# Interface changes in a minibinder against V-type ATPase subunit F

A tyrosine on a β-strand of V-type H+-transporting ATPase subunit F (ntpF) from Nitrososphaerota marks the site considered here. The first helix of a 93-residue minibinder lies against this tyrosine, while its second and third helices meet the target's neighbouring strands and helices.

Target sequence: MKILALGTRAFVSGFMLSGVNGVEVSNSSDALKQIQSLVTDKEIGLILISSDMAEPIYDEITDIRSQHPVPLIYQIPTPGSKTEEVDYRELIKKVLKM

Starting binder: DKNIPRSAIKIAINLRQFASEGAYSLFSEEELEEMIRKAKRAARSYYRRYKREVERSGRDDSPEAEALWSALRAALITVLLLRAILKAKREKQ

Backbone model:
């Protein structure tokens, strides 16, 4: 079972060493086409997409979620956006034992 | 509207709420544990490289440091998501 990151090169490249395969798309319209294809692939359990990529196609993604409970399509806050309020120093200590 | 939920912990909770039955049934506990170990190793690698770059350049905002930080963020988010799925799977027992 696979986890995919869908987005720009900058977004997907960060997942490479983590075992999350990247699918590069140039814009939200292409992202939607990829999601529509990917939801028929039974080996995919989770699709990660950045919030800025998902926002223009939010309604379409919502419809897909209602029709396809798997794969899960999960929106991740765009890095550096003001909607991201995570204490990464605490998280680093917790996850990495530092 | 600018009042949206804003945390990695919120992301993990949303995953559990929306796909707990589907997501945890698709991943074995062994797969999740292996993926978590791999994501943690990647986060550790990115963090060490980030620290070396900051020490080398004297800056934490260079393009190189920012790229490494972004990759670290991706790895940490991956760990959080996988732990949420694993927790949901264990609670099903």
């Amino acid at each position: 079972m696979k986890i995919l990151a869908l987005g720009t090169r900058a977004f997907v490249s960060g997942f490479m060493l983590s075992g999350v395969n990247g699918v590069e798309v140039s814009n939200s319209s292409d992202a939607l086409k990829q999601i529509q294809s990917l939801v028929t692939d039974k080996e995919i359990g989770l699709i990660l997409i950045s919030s800025d990529m998902a926002e223009p196609i939010y309604d379409e993604i919502t419809d897909i979620r209602s029709q396809h409970p798997v794969p899960l399509i999960y929106q991740i806050p765009t890095p550096g956006s003001k909607t991201e309020e995570v204490d990464y120093r605490e998280l680093i200590k917790k996850v990495l034992k530092m | 509207d600018k009042n949206i939920p804003r945390s990695a912990i919120k992301i993990a909770i949303n995953l559990r709420q929306f796909a707990s039955e589907g997501a945890y049934s698709l991943f074995s506990e062994e797969e999740l544990e292996e993926m978590i170990r791999k994501a943690k190793r990647a986060a550790r690698s990115y963090y060490r490289r980030y620290k070396r770059e900051v020490e080398r350049s004297g800056r934490d905002d260079s393009p190189e440091a920012e790229a490494l930080w972004s990759a670290l963020r991706a790895a940490l988010i991956t760990v959080l998501l996988l732990r949420a799925i694993l927790k949901a799977k264990r609670e099903k027992q």

Every structure and outcome described here is a computed prediction, with no experimental measurement behind it. Each step makes changes to the template, the best binder so far, and is compared with it.

## The target's N-terminus and C-terminal helix

Step 1, E31W/L72Y, is predicted to be deleterious. In binder helix 2, Glu31 gives up a hydrogen bond to the backbone of target Met1, and the tryptophan rests on target Ile3 instead. In helix 3, the new tyrosine fails to keep the leucine's contact with target Ile92. The binder shifts, and either change could be responsible.

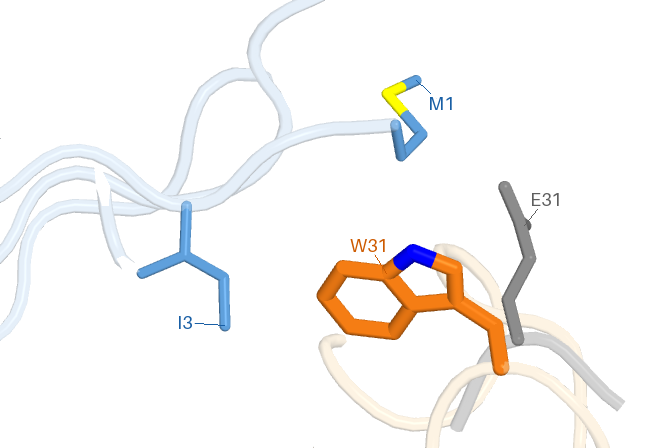
E31W near target Met1 and Ile3, with the old side chain gray, the new one orange and target residues blue. Only one of the repeated predictions is pictured each time, with dashes for its possible hydrogen bonds; the text follows the consensus of the predictions, so the two can differ.

In step 2, R73V/L80W is predicted to destabilize the complex severely. Binder Arg73, in helix 3, forms a salt bridge with target Glu84 and hydrogen bonds to target Tyr88 and the Pro77 backbone. Valine can do none of this, and tryptophan may crowd the contact between binder Leu80 and target Leu91. The variant cannot be placed reliably, so both explanations are inferences.

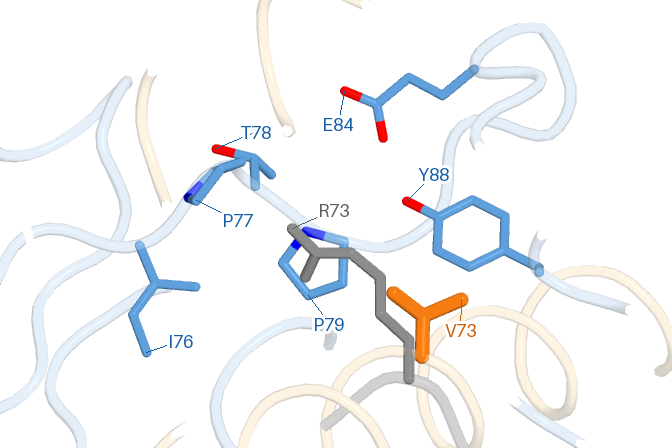
R73V beside target Pro77, Pro79, Glu84 and Tyr88.

Step 3, R49K/R73I, is predicted to be strongly deleterious, again leaving the binding mode uncertain. Binder Arg49 only grazes target Leu17, and lysine preserves its charge. Loss of binder Arg73, shared with step 2, is the likelier cause.

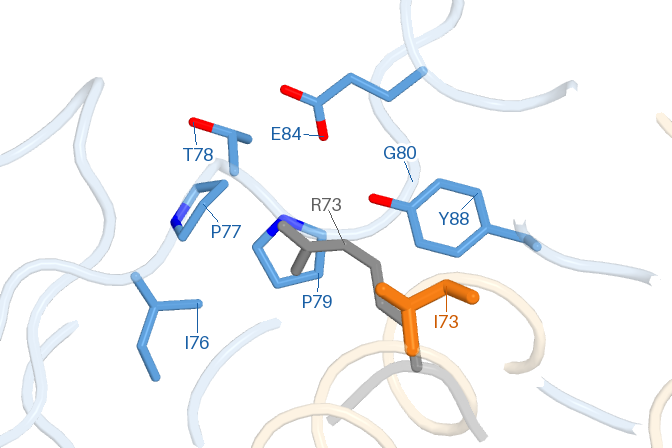
R73I with target Pro77, Glu84 and Tyr88.

The F27L/L76I pair of step 4 is predicted to destabilize the complex. Binder Phe27, in the loop after helix 1, covers target Met1, Ile3 and Gly45, whereas leucine scarcely reaches the methionine. Binder Ile76 adds target Ile92 and Leu96 to its neighbours, but this wider contact brings no net benefit.

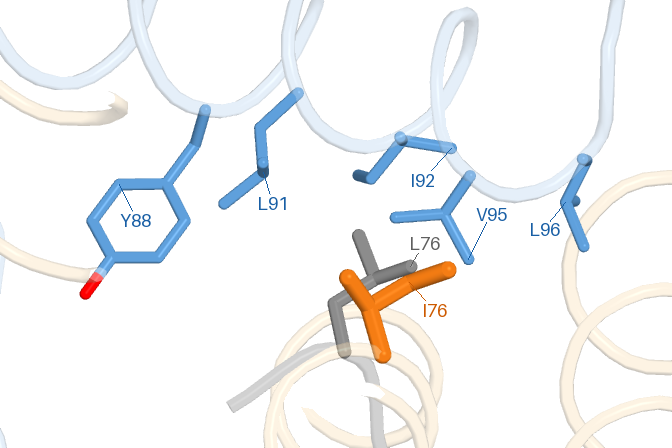
L76I against target Leu91, Ile92, Val95 and Leu96.

## The hydrophobic surface facing helices 2 and 3

Step 5 introduces A74Y/V79I, which is predicted to be beneficial and becomes the template. In helix 3, binder Ala74 touches target Gly14 and Phe15; the tyrosine extends across target Phe11, Phe15, Ile76 and Pro79. Binder Ile79 keeps the valine's contact with target Val95. An aromatic ring filling a hydrophobic recess plausibly explains the gain, although the changes are not tested separately.

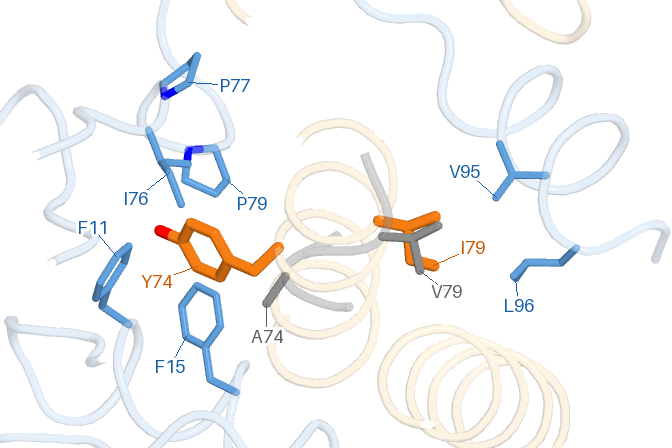
A74Y/V79I with target Phe11, Phe15, Ile76, Pro79 and Val95.

For K40L/Y46Q, step 6, the prediction is strongly deleterious. In helix 2, binder Tyr46 hydrogen-bonds to the backbone of target Ser13, Gly14 and Leu17, while the shorter glutamine retains only packing against that leucine. Binder Leu40 also largely loses the lysine's contact with target Leu96.

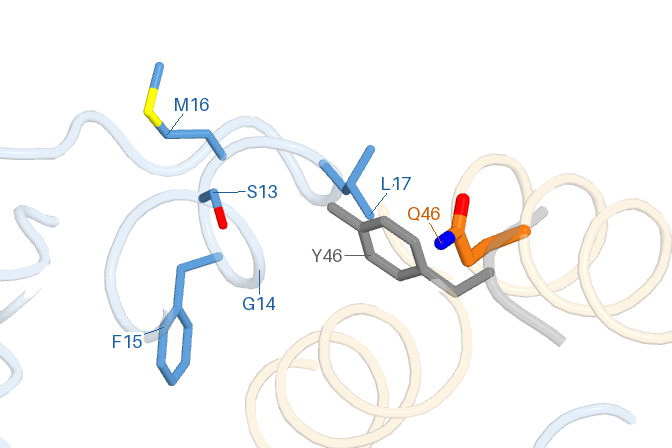
Y46Q beside target Ser13, Gly14 and Leu17.

Step 7 combines G22M/L76V/R83V and is predicted to be deleterious. Binder Val76 reaches target Ile92 and Val95 but loses target Leu91 and Leu96. Binder Met22 remains peripheral, and binder Val83 picks up target Met98. With step 4, this hints that leucine suits binder position 76 better than β-branched residues do, though neither step isolates it.

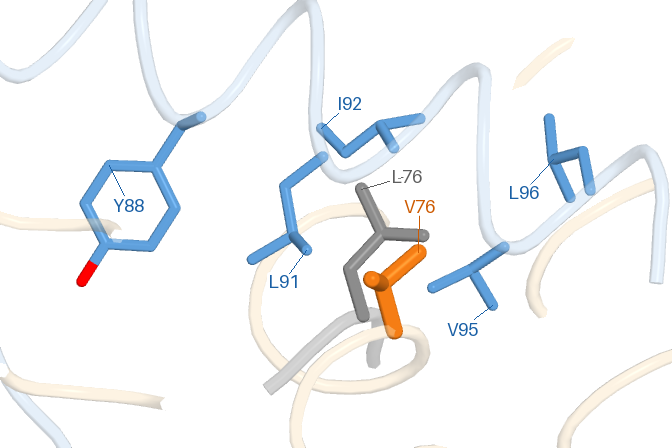
L76V facing target Leu91, Ile92, Val95 and Leu96.

E55A/L72V, in step 8, is predicted to stabilize the complex and is carried forward. Binder Val72 meets target Ile92 as the leucine does, and binder position 55 has no persistent target contact in either form. The contacts do not explain the gain.

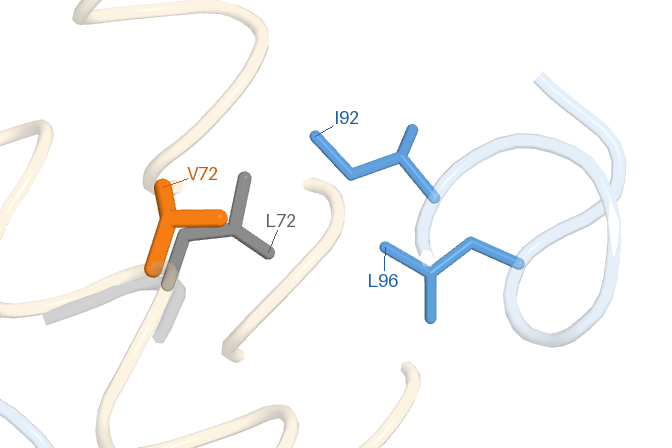
L72V near target Ile92 and Leu96.

## The target's strands and the aromatic recess

Step 9, P5A/F18Y/Y47E, is predicted to be strongly deleterious, and no reliable arrangement of the complex emerges. In the template, binder Pro5 lies on target Glu90 and Leu91, binder Phe18 on target Leu46, Leu72 and Tyr74, and binder Tyr47 on target Ile92 and Met98. Bringing a hydroxyl or a charge onto these mostly nonpolar surfaces may be costly.

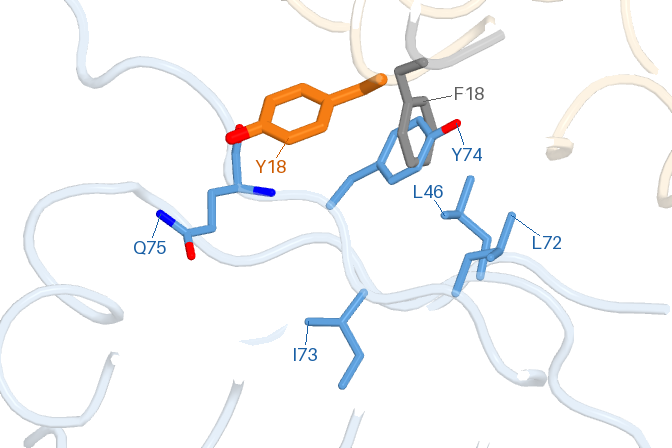
F18Y among target Leu46, Leu72 and Tyr74.

In step 10, A23S/Y74F is predicted to destabilize the complex. Binder Phe74 keeps the tyrosine's packing partners, and binder Ser23, like alanine, only brushes target Leu72. The unchanged contacts leave open whether the lost hydroxyl or the altered loop matters.

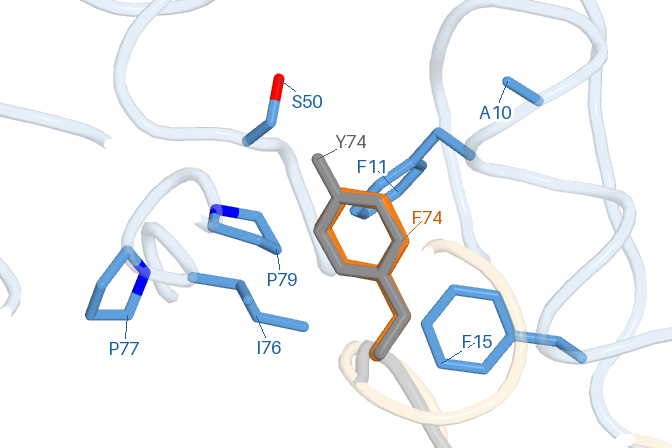
Binder Y74F with target Phe11, Phe15, Ile76 and Pro79.

## The binder's N-terminus, loop and helix 2

Step 11, A8L/K51V, is predicted to be highly deleterious. In helix 1, binder Ala8 sits at the edge of target Val86. Leucine presses against target Glu84, Asp87 and Tyr88, and the contacts of binder Ser7 rearrange, suggesting little room for added bulk. Binder Val51 loses only a faint contact with target Met98.

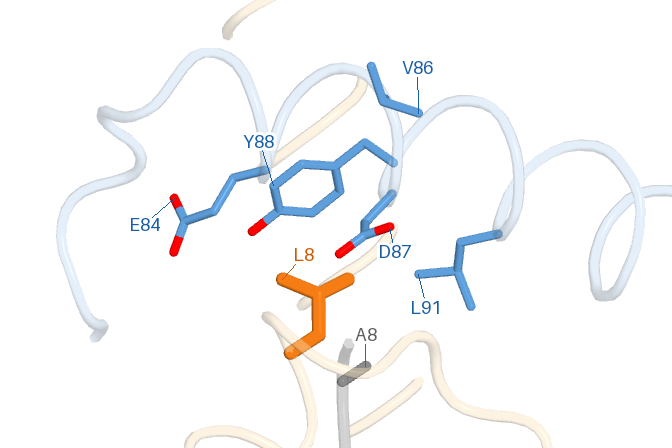
A8L beside target Glu84, Val86, Asp87 and Tyr88.

With F27N/R48K in step 12, a large destabilization is predicted. Binder Phe27 spans target Met1, Lys2, Ile3 and Leu46, a patch that the small, polar asparagine nearly abandons. Binder Leu26 and Met35 lose packing too, while binder Lys48 settles against target Met98. As in step 4, the loop appears to need its aromatic ring.

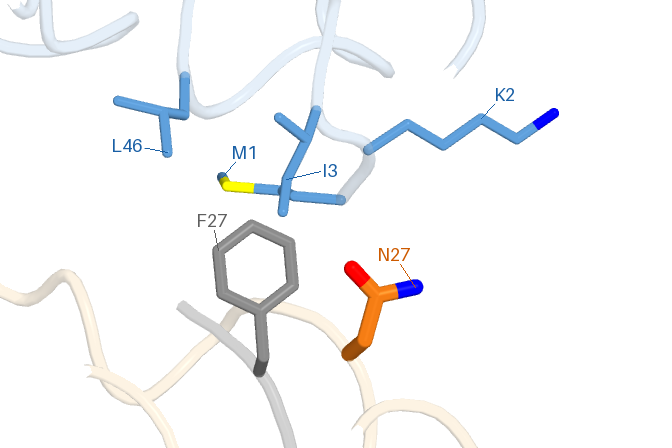
F27N near target Met1, Lys2, Ile3 and Leu46.

Step 13, Y46T/R83L, is predicted to be deleterious. Threonine loses the tyrosine's hydrogen bond to the target Ser13 backbone and its packing on target Gly14 and Leu17. Like glutamine, it seems to lack the necessary reach. Binder Leu83 makes no lasting contact, and binder Leu76 and Ile79 disengage from target Val95.

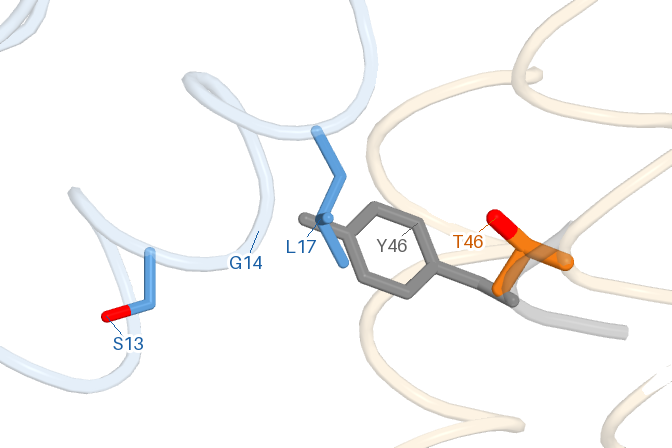
Y46T with target Ser13, Gly14 and Leu17.

A8V/R49M, step 14, is predicted to destabilize the complex markedly. Binder Val8 meets target Asp87, while binder Ser7 loses its hydrogen bond to that residue's backbone and binder Pro5 leaves target Leu91. Binder Met49 gives up a marginal contact with target Leu17. Bulk at binder position 8 again appears to disturb its neighbours.

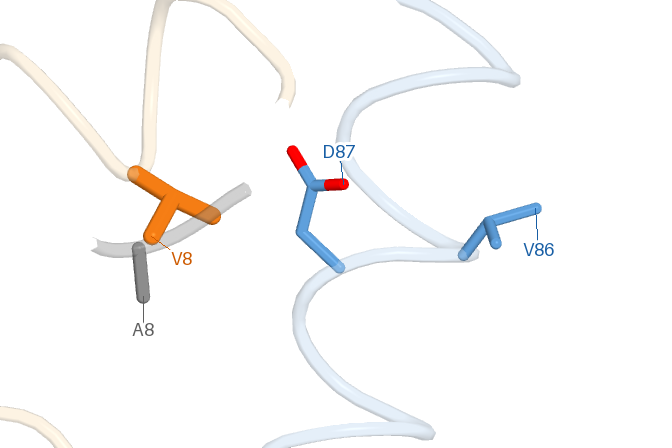
A8V beside target Val86 and Asp87.

In step 15, I4T/A43V is predicted to be strongly deleterious. Binder Val43 keeps the alanine's contact with target Leu96, and binder position 4 trades a glancing contact with target Lys94 for one with target Asp87. The cost may be indirect, since binder Pro5 separates from target Glu90 and Leu91 and binder Ser7 again loses its hydrogen bond.

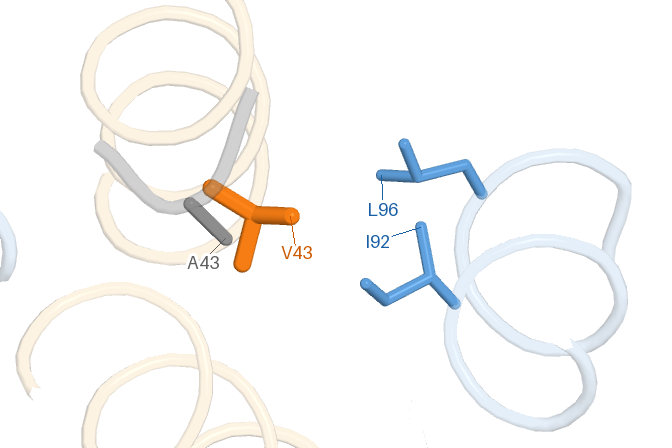
A43V near target Ile92 and Leu96.

## The target's first helix and the rim of the site

Step 16, L26A/A39F/A71Y, is predicted to be beneficial and supplies the new template. Two alanines that hardly reach the target become aromatic: binder Phe39 covers target Phe15, Ser18 and Val20, and binder Tyr71 lies over target Ser13 and Gly14, where glycine leaves room for a ring. Binder loop residue 26 moves from target Gly45 and Leu72 to target Val70. The added aromatic packing is a plausible source of the gain, though no change is isolated.

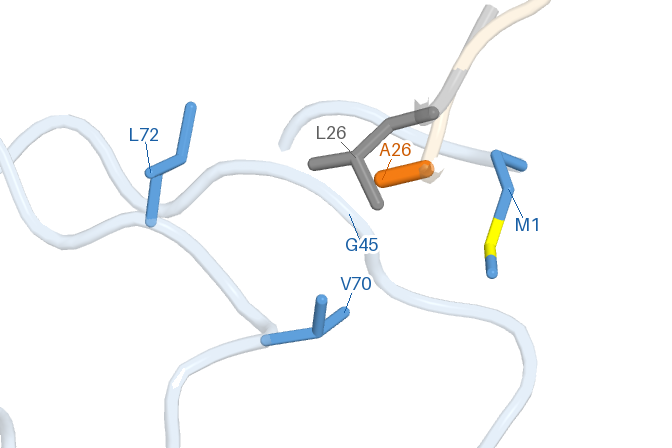
L26A with target Gly45, Val70 and Leu72.

I4L/S7L, in step 17, is predicted to stabilize the complex and is retained. Binder Leu7 offers target Val86 a larger nonpolar surface than serine does, while binder position 4 stays clear of the target. Binder Ile11 and Asn14 also engage target Tyr74, the asparagine through a hydrogen bond, so helix 1 may be better seated.

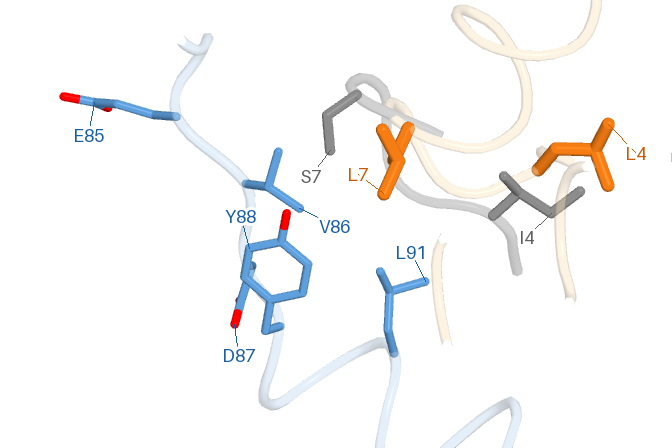
I4L/S7L near target Val86, Asp87 and Leu91.

## Helix 3 over the target's sheet

Step 18, A23G/I77R/T78V, is predicted to be deleterious. Binder Arg77 gains a salt bridge to target Glu84 and a hydrogen bond to target Tyr88, but loses the isoleucine's packing on target Ile76. Binder Gly23 loses target Leu72, while binder Val78 stays on target Leu48. The new polar bonds may not repay the lost hydrophobic contact.

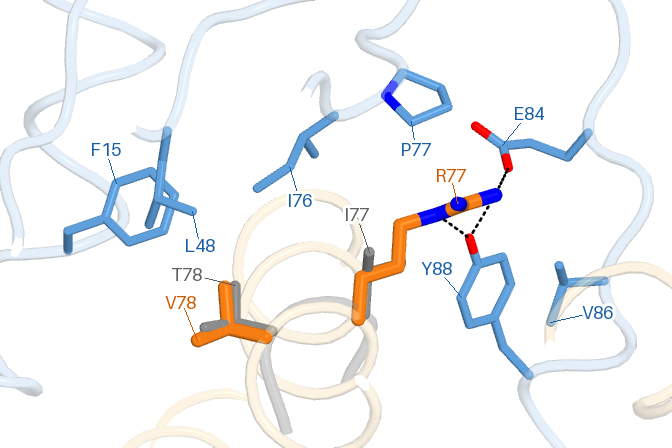
I77R/T78V with target Leu48, Ile76, Pro77, Glu84 and Tyr88.

For step 19, R48V/L81R, the predicted effect is strongly deleterious. Binder Leu81 rests on target Leu46 and Tyr74. Arginine leaves the former and bonds to the backbone of target Gln75, probably at the cost of placing a charge in nonpolar surroundings. Helix 1 loses contacts with target Tyr74, and binder Val48 barely reaches the arginine's partner, target Met98.

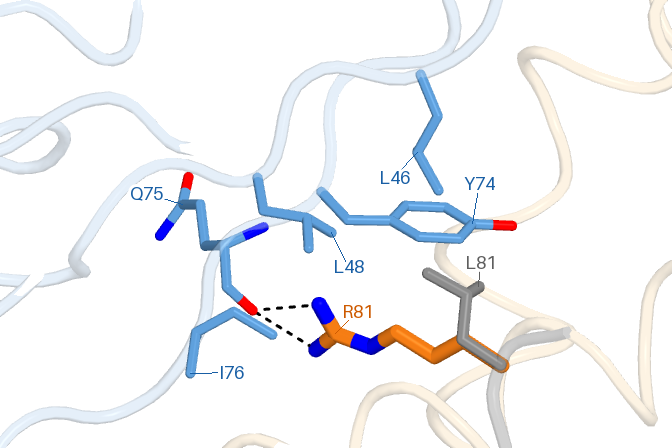
L81R beside target Leu46, Tyr74 and Gln75.

## The interface as a whole

The best design is the template from step 17, which carries I4L/S7L/L26A/A39F/E55A/A71Y/L72V/A74Y/V79I. Together these changes are predicted to stabilize the complex greatly relative to the start, and the interface is modelled with confidence.

Final binder: DKNLPRLAIKIAINLRQFASEGAYSAFSEEELEEMIRKFKRAARSYYRRYKREVARSGRDDSPEAEALWSYVRYALITILLLRAILKAKREKQ

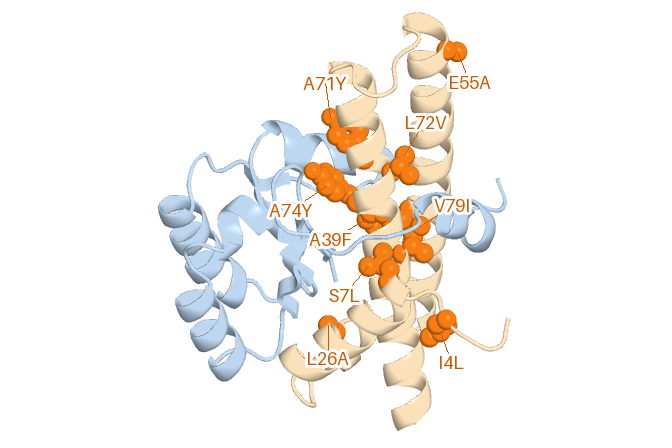
The final complex, with the target pale blue, the binder pale orange and side chains that differ from the start as orange spheres.

The predictions favor aromatic side chains around the target's first helix: binder Tyr74 against target Phe11 and Phe15, binder Phe39 and Tyr71 alongside, and binder Tyr46 bonding to the target backbone. They also favor binder Phe27 over the target's N-terminus and aliphatic binder Ile77 and Leu81 on its strands. Binder Val72, Leu76 and Ile79 line the target's C-terminal helix, with binder Leu7 on the preceding loop. Binder Arg73 appears worth keeping, although in the final model it retains only packing against target Tyr88.

The predictions disfavor enlarging binder Ala8, shortening the side chains at binder positions 27, 46 and 73, and introducing charge at binder positions 47, 77 and 81, even where new polar bonds form. Because every step combines changes, each of these single-position preferences remains an inference.